Engineer: The target is small ribosomal subunit protein bS16, from Pseudomonadota.

Target sequence: MSLKIRLSRGGKKSQPCYRIVVANSTSPRDGKFIENIGYYHPTLPDTGKRLSLDSERFLYWFKIGARPTDRVARLAHKTSELKAVVSEFFNPQKNKKSKESN

Starting nanobody, numbered sequentially along its chain: QVQLVESGGGLVRPGGSLRLSCAASGSTSDIFAMGWYRQAPGKQRELVARIFFNGYIKYADSVKGRFTISRDNAKNAVYLQMNSLKPEDTAVYYCNAKSVPGYEAQYWGQGTQVTVSS

In silico complex, binder last:
């Protein structure tokens, strides 16, 4: 049994939005979750309303052992307070071969 | 299972500086955040600054640019450097630690008085 910090799909088909949730890895992606710690609206402009992530709750669950999925790690990497925590998680294979990956 | 010992409070003139210290002992490896709260007479206790295990720092808007929190991992200590002090900063300052597991596993120091007055 492991804890994940992952996206849970919501919203309408033409306007997808995601909750950022802590959930058991065995739970369905869009099903039951332990805590909602933010949201992500990929269709909004990148002006500060597109992503909301509660950094304190992220750090709490991370400290306990929860691990972000690749998509959540990318979003957290955009957040200055979480960037360092997720950096080695983000691209382990690319860092092994090349330091300059886009 | 965490004990917190504060020091460094006192009386200063407006524009002056103080440095608060808080040393943690006990089960310090379980701490995910440490910081400072303050409570002025008749007011609710409010967060001043917090530092997380990964080095992330959060400040209250009213102290940004004037206060600096830092941590010495070898001593399990946190510090609050308070510059450009104002009368509005007058309060009892409490060291706080939050630990895992548990939602409200918090530990508090006894508090130290900071008074900013002519």
């Amino acid at each position: 049994m492991s804890l994940k910090i992952r996206l849970s799909r919501g919203g309408k088909k033409s306007q997808p939005c995601y909750r950022i949730v802590v959930a058991n890895s065995t739970s369905p992606r869009d099903g039951k979750f332990i805590e909602n710690i933010g949201y992500y609206h990929p269709t909004l402009p990148d002006t500060g309303k597109r992503l909301s992530l509660d950094s304190e709750r992220f750090l709490y669950w991370f400290k306990i052992g929860a691990r972000p999925t690749d998509r959540v790690a990318r979003l957290a990497h955009k957040t200055s307070e979480l960037k360092a925590v997720v950096s080695e998680f983000f691209n382990p294979q690319k860092n092994k071969k090349s330091k300059e990956s886009n | 299972q965490v004990q917190l010992v504060e020091s460094g409070g006192g009386l200063v003139r407006p524009g002056g500086s103080l440095r608060l210290s808080c040393a943690a002992s006990g089960s310090t490896s379980d701490i995910f955040a440490m910081g400072w709260y303050r409570q002025a007479p008749g007011k609710q206790r409010e967060l001043v600054a917090r530092i997380f295990f990964n080095g992330y720092i959060k400040y209250a808007d009213s102290v940004k640019g004037r206060f600096t929190i830092s941590r010495d991992n070898a001593k399990n200590a946190v510090y609050l450097q308070m510059n450009s002090l104002k009368p509005e900063d007058t309060a009892v300052y409490y060291c706080n630690a939050k630990s895992v597991p548990g939602y409200e596993a918090q530990y508090w120091g006894q508090g130290t008085q900071v008074t900013v007055s002519s």

Analyst: All structures and binding effects here are model predictions, so experiments might show something different.

Engineer: What does the binder substitution F32L do in CDR1?

Analyst: It is predicted to be roughly neutral. Neither the aromatic phenylalanine nor the smaller leucine gives a reliable binding pose, so the starting design remains the incumbent.

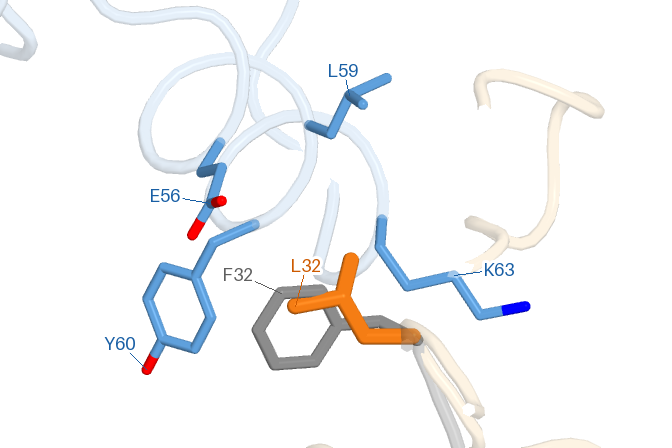
F32L near target Glu56, Leu59, Tyr60 and Lys63, with the old side chain gray, the new one orange and target residues blue. Here and below, any dashes link polar atoms that lie close in one sampled model; only those that persist from model to model count as bonds in the text.

Engineer: What about S29D in CDR1, with F52R and F53V in CDR2?

Analyst: The modelled interaction gets weaker. This candidate adds two charges and removes two aromatic rings, but without a dependable pose, contacts cannot explain the result.

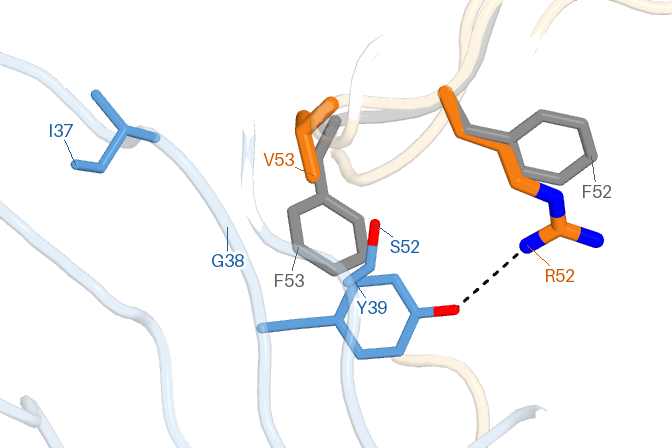
F52R and F53V, superposed, with target Ile37, Gly38, Tyr39 and Ser52.

Engineer: And R50G in CDR2?

Analyst: That is predicted to be deleterious. Glycine removes a long, positive side chain, though the docking is too uncertain to identify any lost partner.

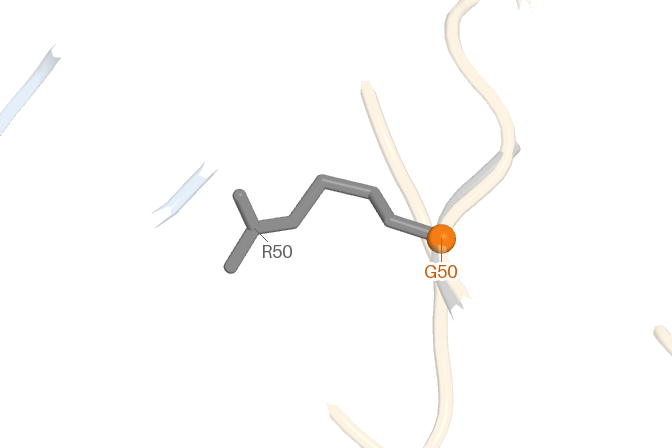
R50G, superposed, with no target residue close enough to draw.

Engineer: How does F53M fare alone?

Analyst: The modelled interface deteriorates. Methionine keeps the hydrophobic character but lacks the rigid ring, and the binder still has no settled position.

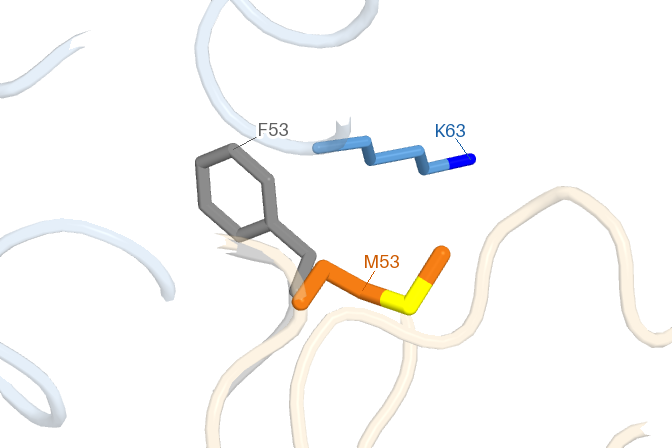
F53M, superposed, with target Lys63.

Engineer: And F53G, removing that side chain altogether?

Analyst: Also predicted to be deleterious, again without a trustworthy pose. Both substitutions hint that the ring is useful, and the starting design stays the incumbent.

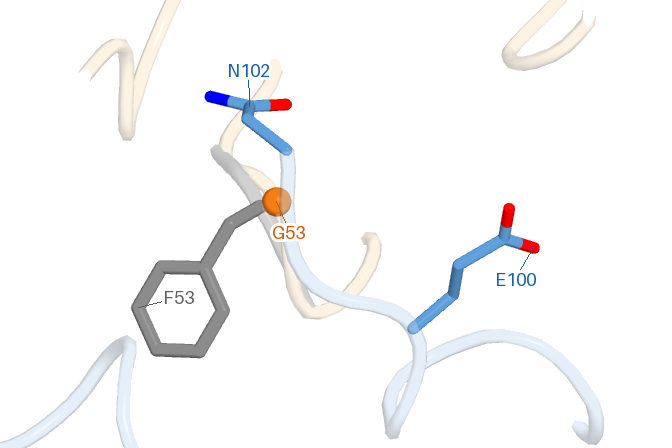
F53G, superposed, with target Glu100 and Asn102.

Engineer: What happens with Y56W in CDR2?

Analyst: The modelled interaction gets much stronger. With tyrosine there was no convincing pose, whereas binder Trp56 rests against target Ser55, Glu56, Leu59 and Glu81, on a helical surface. Its broader ring system probably anchors the loop by covering the leucine and the nonpolar parts of the glutamates. This candidate becomes the incumbent.

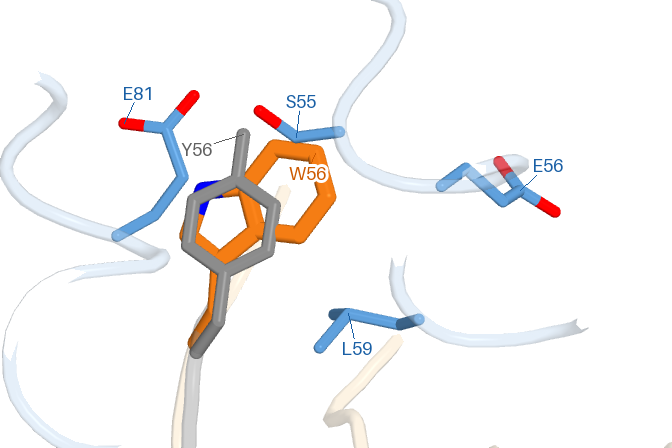
Y56W with target Ser55, Glu56, Leu59 and Glu81.

Engineer: What does V100T do in CDR3?

Analyst: It is predicted to be about neutral. Both side chains lie against target Tyr60, Lys63 and Ile64. Threonine has nearly valine's shape, which may be why its hydroxyl is tolerated. The incumbent keeps valine.

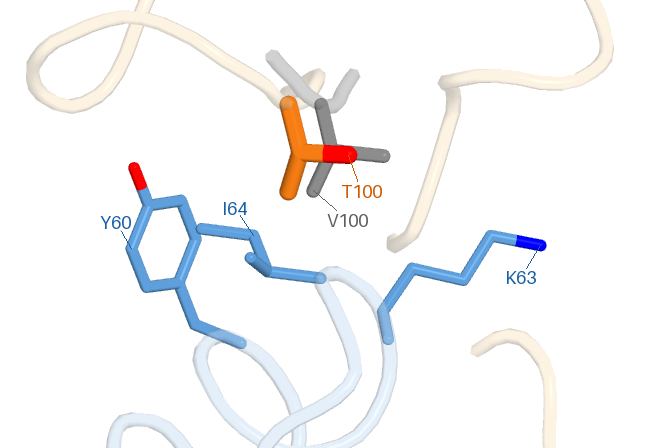
V100T with target Tyr60, Lys63 and Ile64.

Engineer: Suppose F32L, F53Y and V100T come together?

Analyst: The modelled interface improves. Binder Leu32 keeps phenylalanine's contacts with target Tyr60 and Lys63 and also reaches Leu59. Binder Tyr53 still packs against target Leu59 and Lys63, adding a hydrogen bond to the Leu59 backbone. Binder Thr100 keeps valine's neighbours, while binder Lys98 loses its salt bridge to target Glu56.

The new hydrogen bond and leucine contact plausibly help, but neither substitution is isolated in this background. All three pass into the new incumbent.

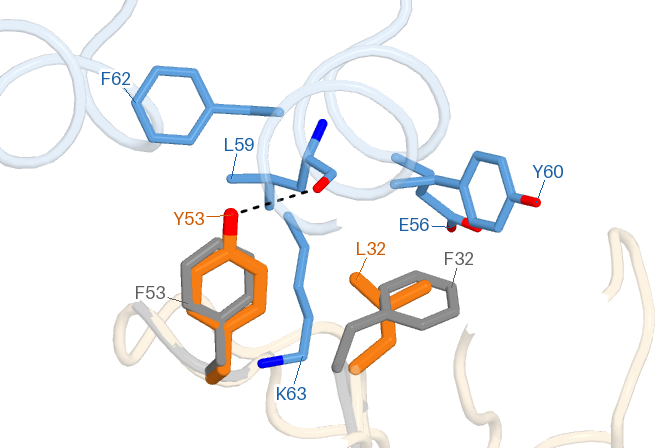
F32L and F53Y with target Glu56, Leu59, Tyr60, Phe62 and Lys63.

Engineer: What follows from Y53V?

Analyst: A much weaker modelled interaction, with no reliable pose left. Valine cannot supply tyrosine's hydrogen bond to the target Leu59 backbone, and is probably too short to span Leu59 and Lys63. The incumbent stands.

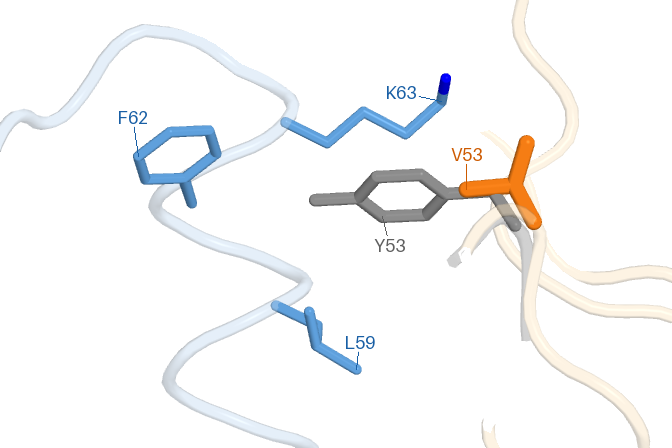
Y53V, superposed, with target Leu59, Phe62 and Lys63.

Engineer: How about W56Y in CDR2, with T100V and A105S in CDR3?

Analyst: The modelled interface deteriorates sharply, and the pose becomes uncertain. Binder Ala105 had no persistent contact, and valine and threonine were interchangeable at 100 earlier. That makes losing the tryptophan against target Ser55, Glu56, Leu59 and Glu81 the likeliest cause, though this candidate does not isolate it.

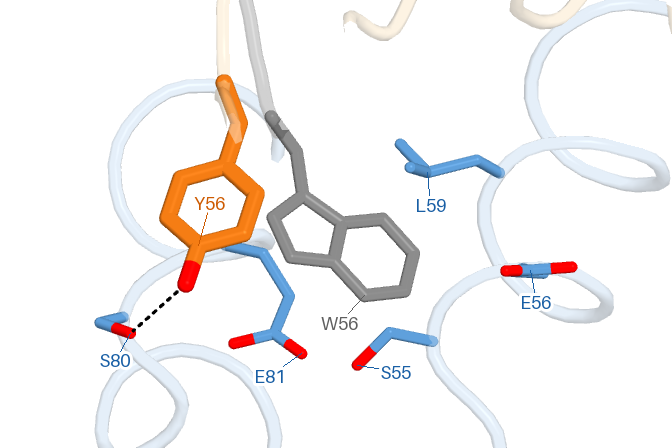
W56Y with target Ser55, Glu56, Leu59, Ser80 and Glu81.

Engineer: And P101R in CDR3?

Analyst: It is predicted to be beneficial, although neither proline nor arginine touches the target consistently. Elsewhere, binder Glu104 gains packing against target Tyr60, and binder Lys98 comes near target Arg57, a potentially repulsive pairing. Replacing the constrained proline may let the loop settle differently, but the contacts do not clearly explain the gain. Arg101 joins the incumbent.

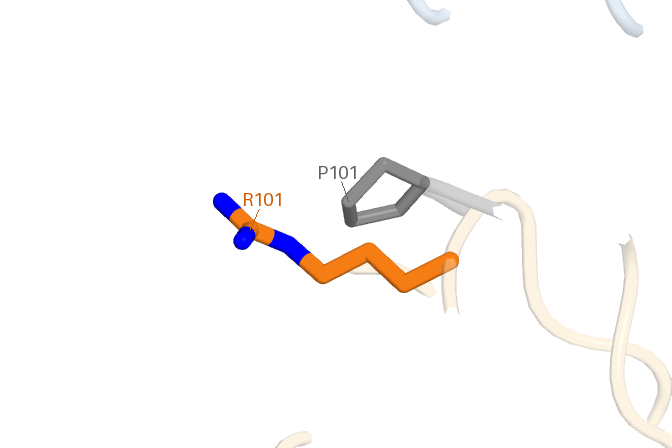
P101R, with no target residue close enough to draw.

Engineer: Does I31L in CDR1 change anything?

Analyst: The modelled interaction stays much the same. Both isomers only graze target Lys63, so their branching probably matters little. Isoleucine stays.

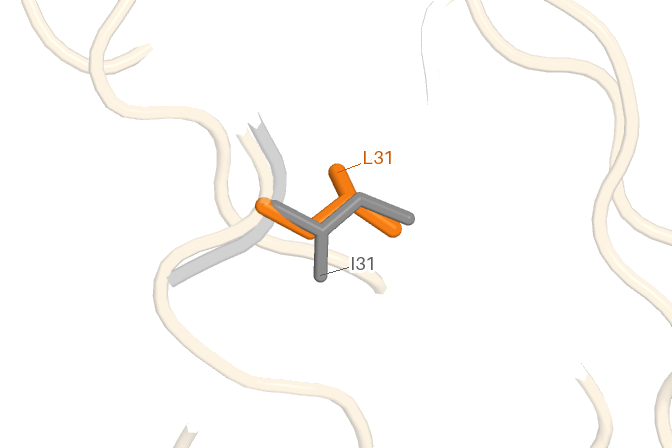
I31L, with no target residue close enough to draw.

Engineer: What about F52Y, Y53S and N54D together in CDR2?

Analyst: They are predicted to be strongly deleterious, leaving no dependable pose. In the incumbent, binder Phe52 lies against target Glu56 and Leu59, and Tyr53 packs and hydrogen-bonds beside it. Binder Asn54 touches target Leu59 and Val85 and bonds to the Glu81 backbone. All three residues around target Leu59 become more polar at once, so blame cannot be apportioned.

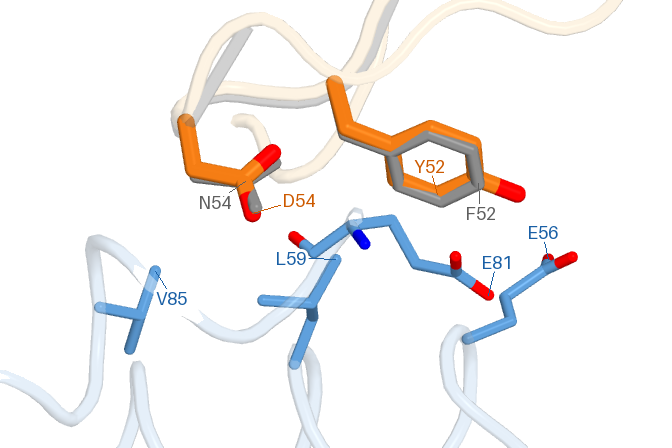
F52Y and N54D, superposed, with target Glu56, Leu59, Glu81 and Val85.

Engineer: And D30S in CDR1?

Analyst: Essentially neutral in the predictions. Aspartate and serine both just brush target Lys63, suggesting that the negative charge contributes little. The incumbent is unchanged.

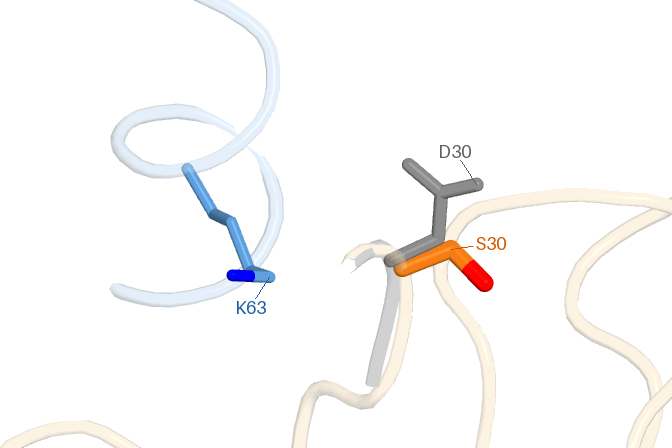
D30S with target Lys63.

Engineer: What does N54D do by itself?

Analyst: The modelled interaction weakens. Binder Asp54 still touches target Leu59, but loses the Val85 contact and the hydrogen bond to the Glu81 backbone. Aspartate lacks asparagine's amide donor and brings negative charge near a glutamate, either of which could hurt. Binder Tyr53 gains a hydrogen bond to the target Lys63 backbone, apparently too little to compensate, so asparagine stays.

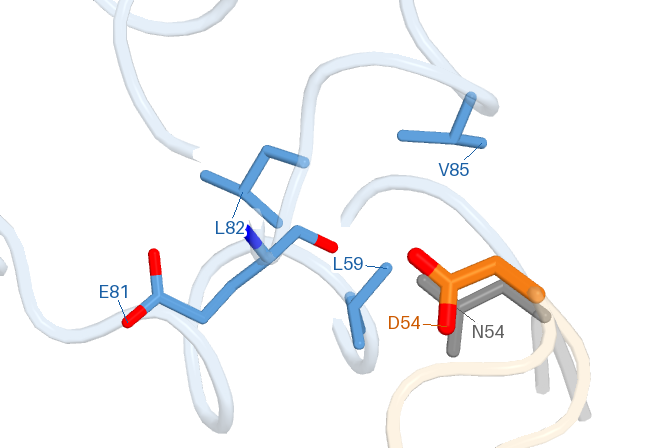
N54D with target Leu59, Glu81, Leu82 and Val85.

Engineer: How do L32Q, F52L and Y53V fare together?

Analyst: The modelled interface deteriorates greatly, with no settled pose. Binder Leu32, which lay against target Leu59 and Tyr60, turns polar, and two rings that contacted target Leu59 disappear. Y53V was already very damaging alone, so this says little about the other two.

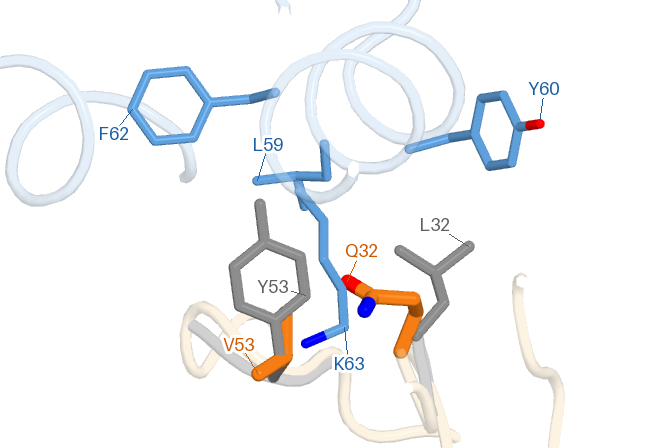
L32Q and Y53V, superposed, with target Leu59, Tyr60, Phe62 and Lys63.

Engineer: What about I31V?

Analyst: It is predicted to be close to neutral. The shorter valine skims target Lys63 just as isoleucine does, consistent with a peripheral position. The incumbent stands.

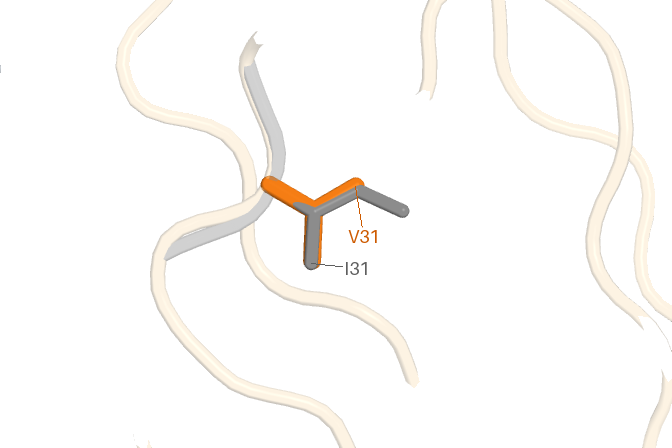
I31V, with no target residue close enough to draw.

Engineer: And T100I?

Analyst: The modelled interface hardly changes. Isoleucine meets the same target residues, Tyr60, Lys63 and Ile64, so the site seems to accept several uncharged, branched side chains. Threonine stays.

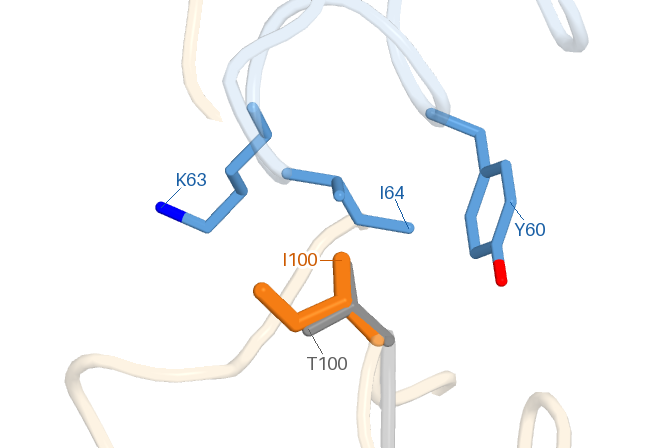
T100I with target Tyr60, Lys63 and Ile64.

Engineer: What does T100D do?

Analyst: The modelled interaction gets much weaker. Binder Asp100 still touches target Tyr60 and Ile64, and forms a salt bridge with Lys63 where threonine simply packed. Stripping water from a carboxylate beside those largely nonpolar side chains probably costs more than the ion pair returns.

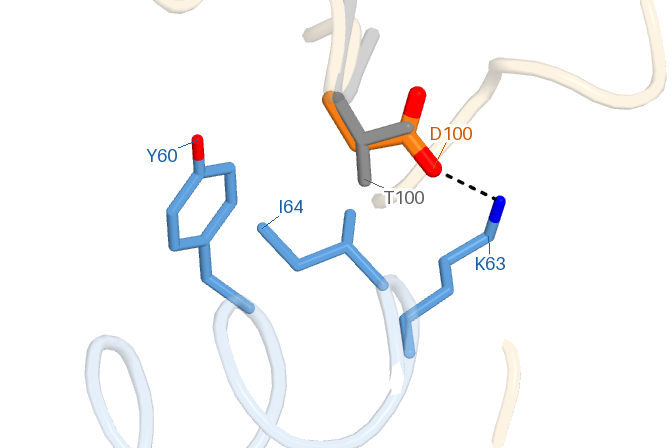
T100D with target Tyr60, Lys63 and Ile64.

Engineer: Which design comes out best overall?

Analyst: The incumbent carrying F32L, F53Y, Y56W, V100T and P101R. Its interface is confidently modelled, and its predicted interaction is far stronger than the starting design's.

Final sequence: QVQLVESGGGLVRPGGSLRLSCAASGSTSDILAMGWYRQAPGKQRELVARIFYNGWIKYADSVKGRFTISRDNAKNAVYLQMNSLKPEDTAVYYCNAKSTRGYEAQYWGQGTQVTVSS

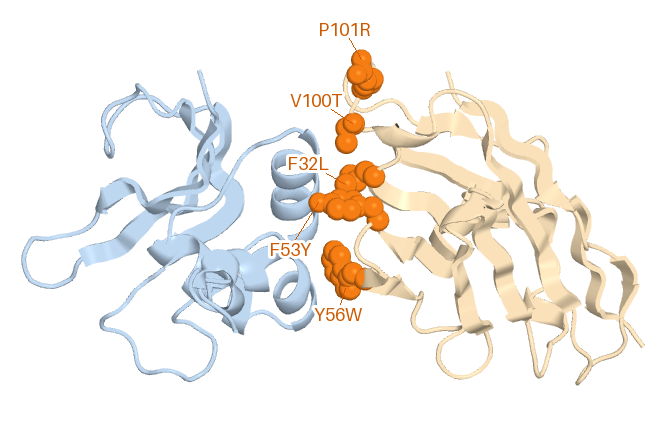
The whole final complex, with the target pale blue, the binder pale orange and side chains that differ from the start as orange spheres.

Engineer: So what does this target want from a binder?

Analyst: The predictions favor covering the helical surface around target Leu59, mainly with CDR2. On the binder, that means tryptophan at 56, tyrosine at 53 for packing and a backbone hydrogen bond, and asparagine at 54 to reach the target Glu81 backbone. Binder Leu32 and Phe52 complete the cluster, though their individual contributions are less certain.

In CDR3, they favor an uncharged, branched residue at 100, against target Tyr60, Lys63 and Ile64, and arginine over proline at 101. Binder Arg50 and Lys58 form salt bridges with target Glu56, binder Glu104 pairs with target Arg57, and the backbone of binder Ser29 hydrogen-bonds to target Lys63. Binder positions 30 and 31 tolerate the modest changes tried.

The predictions argue against shrinking the aromatic residues at binder positions 53 and 56, and against aspartate at 54 or 100, even where it gains a salt bridge.